Q: The target is a transcription factor zinc-finger domain-containing protein from Gammaproteobacteria: MSCPLCGNTNALEDLSFGGGLRIYCEPCGGFYRISTTLNALADGKAYDTERTRARLKKKRETDKLEDQEPALGAEDKDLLVEPN

The starting antibody Fv, numbered sequentially along VH and along VL, is: VH: EVQLLESGGGLVQPGGSLRLSCAASGFTLSDYVMSWVRQAPGKGLEWVSSIDDDGGNTYYADSVKGRFTISRDNSKNTLYLQMNSLRAEDTAVYYCARHGGRGGSSGIAIRVWGQGTTVTVSS VL: QAVLTQPASLSASPGASASLTCTLRSGISVSQNMIYWYQQKPGSPPQYLLRYFPDSYKQQGSGVPSRFSGSKDASANAGILLISGLQSEDEADYYCMIHGINSVVFGGGTKLTVL

A: All structures and binding effects here are computed predictions, not measurements.

Q: How do VH R98N and I108Y alter the interaction?

A: The predicted interaction is greatly diminished. Originally, VH Arg98 forms a salt bridge with target Glu66, and VH Ile108 rests against target Asp67. The mutant has no reliable pose, so lost charge pairing and added bulk are only possible causes.

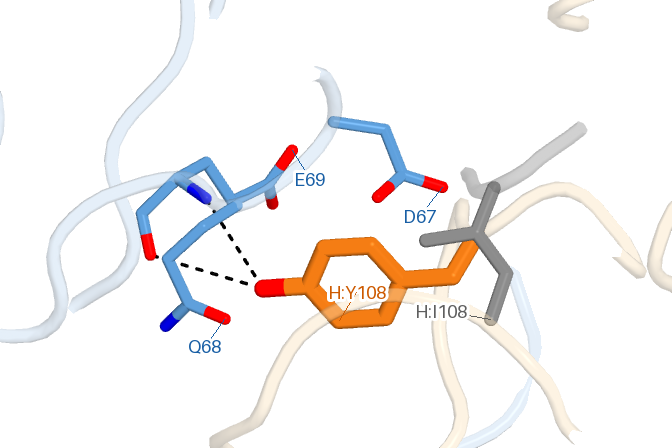
VH I108Y near target Asp67, Gln68 and Glu69, with the old side chain gray, the new one orange and target residues blue. In every panel, a dashed line is a polar contact in that particular model; the text goes by what most predictions agree on, which may be fewer bonds.

Q: How do VL F53G and Y57W change affinity?

A: They are predicted to lower it sharply. VL Phe53 lies against target Leu12, Asp14, Tyr24 and Phe31, and VL Tyr57 shares the last two. The new arrangement is uncertain, but glycine removes a ring that probably helps cover this largely hydrophobic patch.

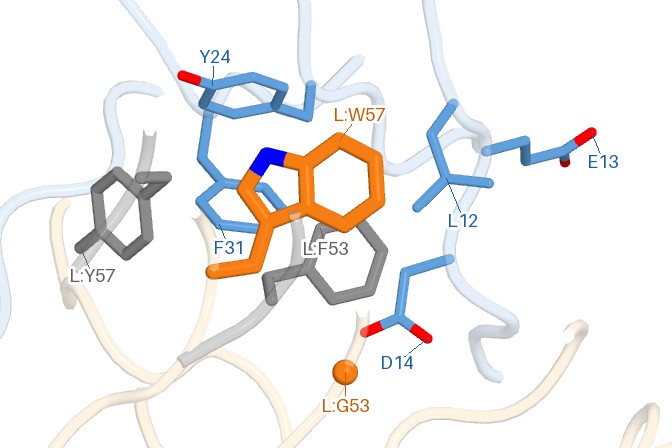
VL F53G and Y57W with target Leu12, Asp14, Tyr24 and Phe31.

Q: Does VH D31V with VL Y57L and G100N make a weaker binder?

A: Yes, a weaker one is predicted, with no dependable pose. VH Asp31 only grazes target Leu65, as VL Gly100 does target Ser16, so losing the aromatic packing of VL Tyr57 is a plausible cause.

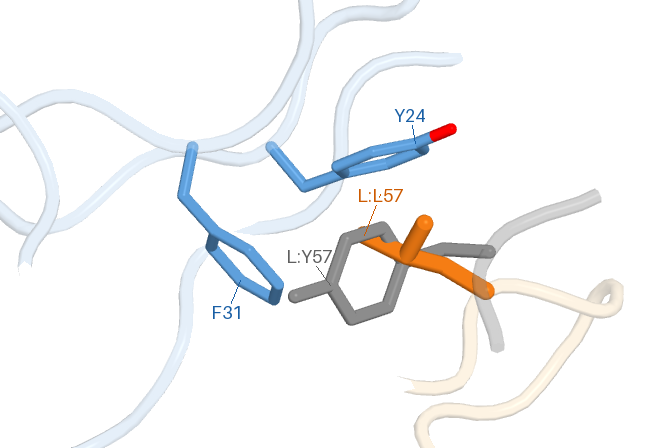
VL Y57L beside target Tyr24 and Phe31.

Q: Would you expect VL M34Y and I101H to help engagement?

A: No, they are expected to hinder it. VL Met34 sits against target Phe31, while VL Ile101 brushes target Ser16. Rigid rings may fit less easily there, though the new contacts are unresolved.

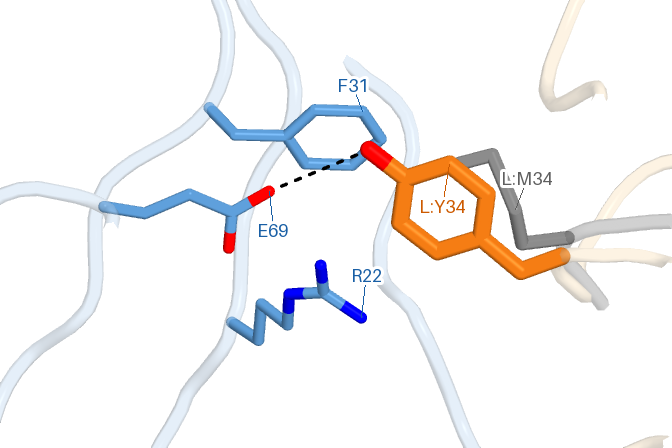
VL M34Y among target Arg22, Phe31 and Glu69.

Q: What do VL Q32N and N33H do to the interaction?

A: The modelled interaction is greatly enhanced, making this the best design so far. The shorter VL Asn32 keeps the packing and backbone hydrogen bond with target Leu15 and adds a bond to the backbone of target Glu13. Where VL Asn33 hardly reaches the target, histidine packs against its Leu15 and Ser16 and hydrogen-bonds to the serine.

Further hydrogen bonds link VH Ser105, VH Ser106 and VL Ser56 to target Glu69, Asp14 and Tyr24, respectively. The pair probably anchors this stretch of the target better, though their shares cannot be separated.

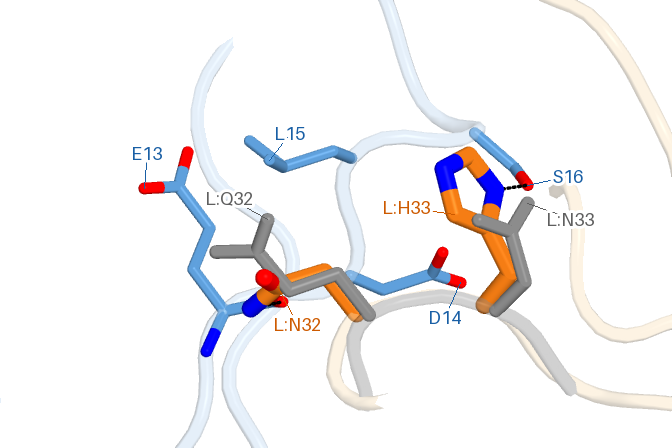
VL Q32N and N33H along target Glu13 to Ser16.

Q: Building on that, how do VH I108T and VL V104I affect affinity?

A: They raise predicted affinity, and both are carried forward. VH Thr108 packs against target Asp67 as isoleucine does, and VL position 104 has no lasting contact either way. A small polar residue may suit the acidic neighbour, but the contacts do not explain the gain.

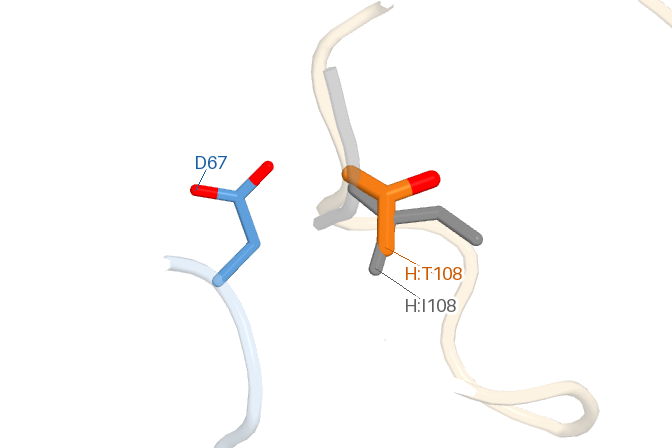
VH I108T beside target Asp67.

Q: Is binding weaker with VH R98F plus VL N32Y and G100D?

A: Yes, far weaker in the prediction, and no trustworthy pose emerges. Phenylalanine cannot form the salt bridge with target Glu66, tyrosine may forfeit the bond to target Glu13, and aspartate adds charge near target Ser16. Any could contribute.

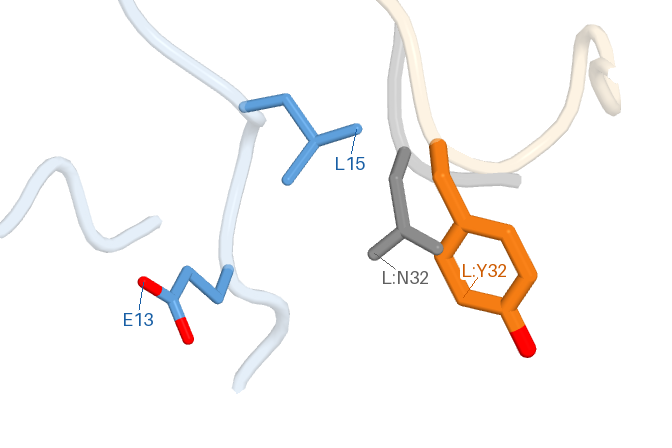
VL N32Y with target Glu13 and Leu15.

Q: Should VL F53V and S56I help the binder engage?

A: No, they are predicted to hinder it severely. Valine probably covers less of the target than VL Phe53, and isoleucine lacks the hydroxyl that VL Ser56 offers target Tyr24. The mutant cannot be placed reliably.

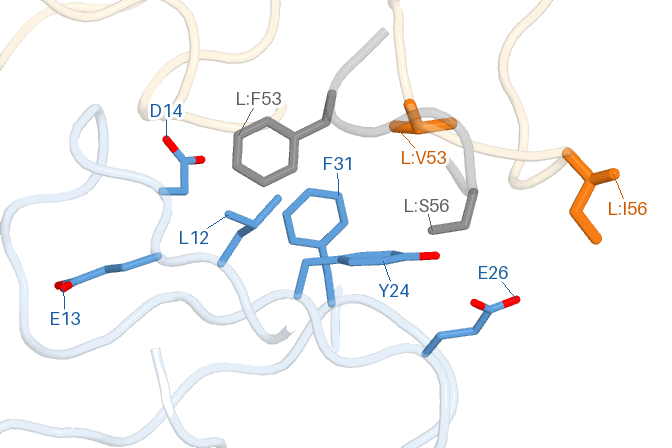
VL F53V and S56I, laid onto the earlier design's pose, near target Leu12, Tyr24, Glu26 and Phe31.

Q: How does the interaction respond to VH Y32F and VL R51N?

A: It is diminished in the model. VH Phe32 still meets target Leu65, but target Asp67 loses its salt bridge with VL Arg51 and its packing with both that residue and VH Arg111. VL Gln59 gains a bond to the backbone of target Glu66. Which change matters is unclear.

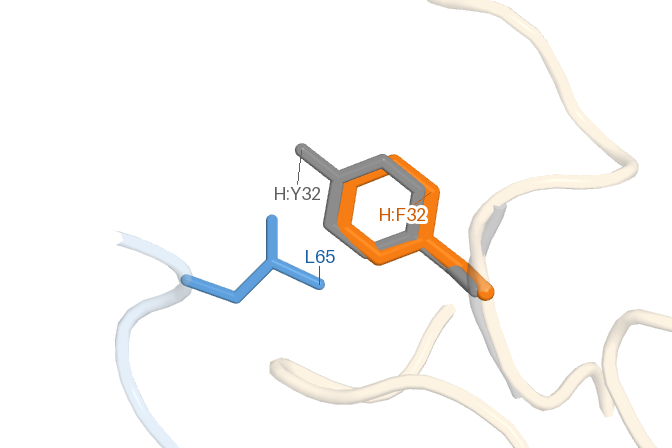
VH Y32F beside target Leu65.

Q: What happens to affinity with VH S105Q plus VL H33V and M34Y?

A: Computed affinity falls steeply. VL Tyr34 reaches target Arg22 as well as Phe31, but the hydrogen bonds from VH Ser105 to target Glu69, VL His33 to target Ser16 and VL Asn32 to target Glu13 disappear. Extra packing apparently cannot compensate.

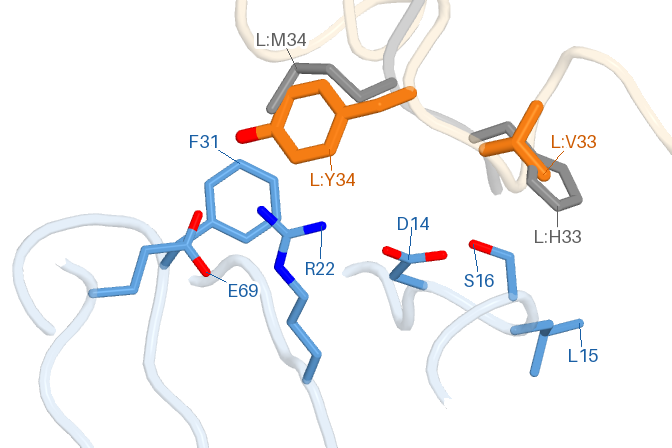
VL M34Y and H33V with target Leu15, Ser16, Arg22 and Phe31.

Q: Do VL F53V and Y57D weaken the binder?

A: Yes, predicted binding is much weaker, with no settled pose. Both rings facing target Tyr24 and Phe31 are gone, and burying aspartate there would probably be costly.

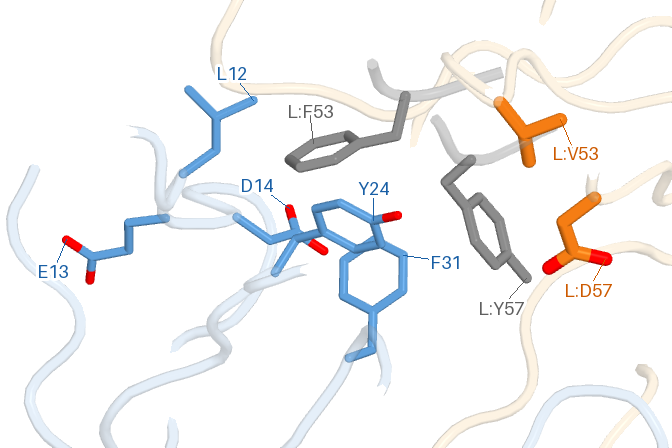
VL F53V and Y57D, overlaid on the earlier design's pose, near target Leu12, Tyr24 and Phe31.

Q: Would VH L29F with VL S29N and R51H aid engagement?

A: Yes, they are expected to help, and this becomes the best design so far. Neither position 29 steadily contacts the target, and VL His51 only skims target Asp67, so the arginine's salt bridge appears dispensable. VH Asp31 gains packing against target Leu65, while VL His33 and Ser56 each lose some contact. These shifts do not clearly explain the improvement.

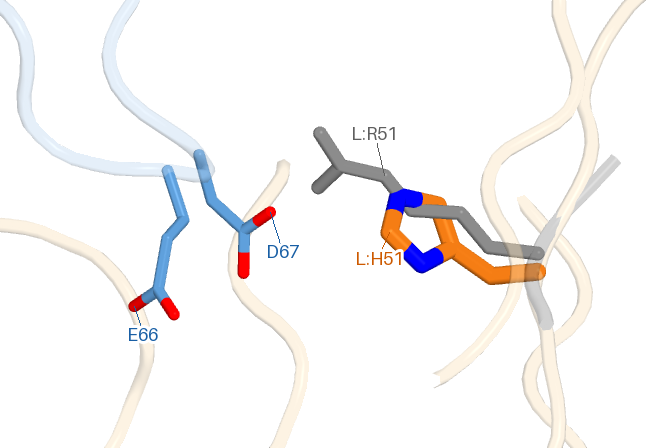
VL R51H near target Glu66 and Asp67.

Q: How do VH R102H and VL N32Y alter that design's interaction?

A: The computed interaction is greatly diminished. VH His102 offers target Asp63 a hydrogen bond in place of a salt bridge. VL Tyr32 gains packing against target Leu12 but loses the bond to target Glu13. Either trade could be responsible.

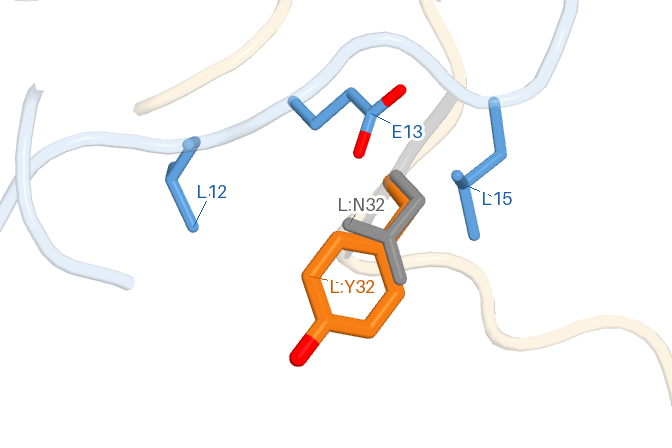
VL N32Y with target Leu12, Glu13 and Leu15.

Q: How does affinity change with VH G100R, R102K and G107K?

A: It is predicted to drop sharply. VH Arg100 loses glycine's backbone bonds to target Glu66 and Asp67, and the salt bridges from VH Arg102 and Arg98 vanish. VH Lys107 meets target Phe17 and VH Arg111 pairs with target Glu66, but loop fit seems to matter more than added positive charge.

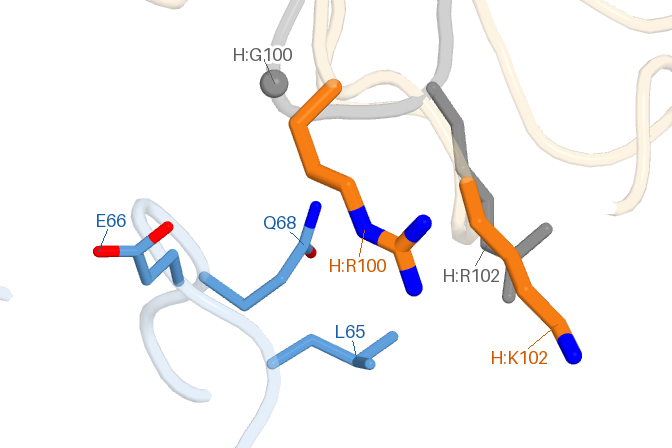
VH G100R and R102K near target Leu65, Glu66 and Gln68, with the old binder laid onto the new pose.

Q: Is the binder weaker with VL H33G and P54S?

A: Yes, much weaker as modelled. Glycine gives up histidine's contacts with target Leu15 and Ser16, and serine loses proline's packing against target Leu12 and Tyr24. Neighbouring VL Asn32 also loses its hydrogen bonds, suggesting a loosened loop.

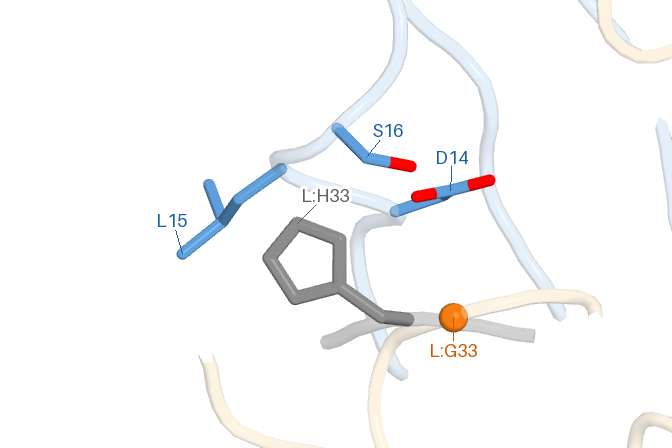
VL H33G with target Asp14, Leu15 and Ser16.

Q: Would you expect VH G55R and VL H33N to help?

A: No, predicted engagement suffers greatly. VH position 55 makes no steady contact either way, so the return to VL Asn33 is the likelier cause. It loses the packing against target Leu15 and the hydrogen bond to target Serine 16, which also trades a bond with VL His99 for one with VH Ser106.

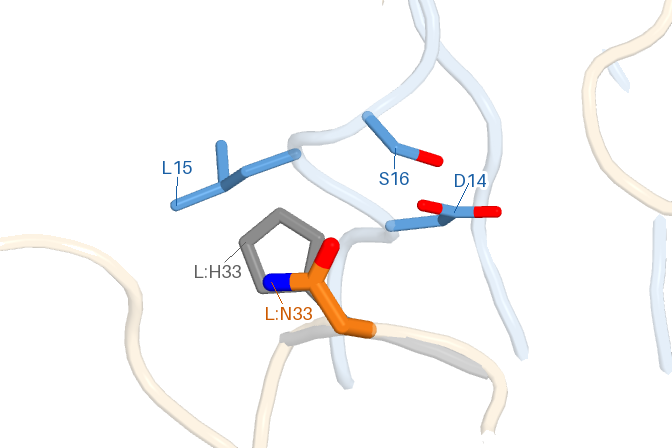
VL H33N with target Asp14, Leu15 and Ser16.

Q: Which design is best overall?

A: The one combining VH L29F and I108T with VL S29N, Q32N, N33H, R51H and V104I. It has a confidently modelled interface and is predicted to bind far better than the start: VH: EVQLLESGGGLVQPGGSLRLSCAASGFTFSDYVMSWVRQAPGKGLEWVSSIDDDGGNTYYADSVKGRFTISRDNSKNTLYLQMNSLRAEDTAVYYCARHGGRGGSSGTAIRVWGQGTTVTVSS VL: QAVLTQPASLSASPGASASLTCTLRSGINVSNHMIYWYQQKPGSPPQYLLHYFPDSYKQQGSGVPSRFSGSKDASANAGILLISGLQSEDEADYYCMIHGINSIVFGGGTKLTVL

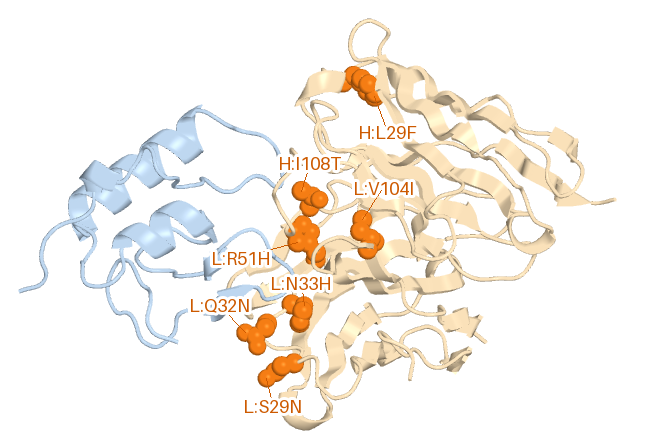
The final complex, with the target pale blue, the binder pale orange and side chains differing from the start as orange spheres.

Q: What does this target want from a binder?

A: The predictions favor three features, each inferred from mutations made in combination. Along target Glu13 to Ser16, they favor VL Asn32 and His33, a short amide and a polar ring that both pack and hydrogen-bond. Designs with tyrosine at VL 32, or valine, glycine or asparagine at VL 33, fare much worse.

Over target Leu12, Tyr24 and Phe31, they favor aromatic VL Phe53 and Tyr57, supported by nonpolar VL Met34 and Pro54 and the hydroxyl of VL Ser56. Shrinking those rings or introducing charge looks unfavorable.

At the acidic target loop from Asp63 to Gln68, they favor salt bridges from VH Arg98, Arg102 and Arg111, backbone pairing through VH Gly100, and perhaps a small residue at VH 108. They argue for keeping those arginines and against crowding the VH loop's glycine positions with long, positively charged side chains.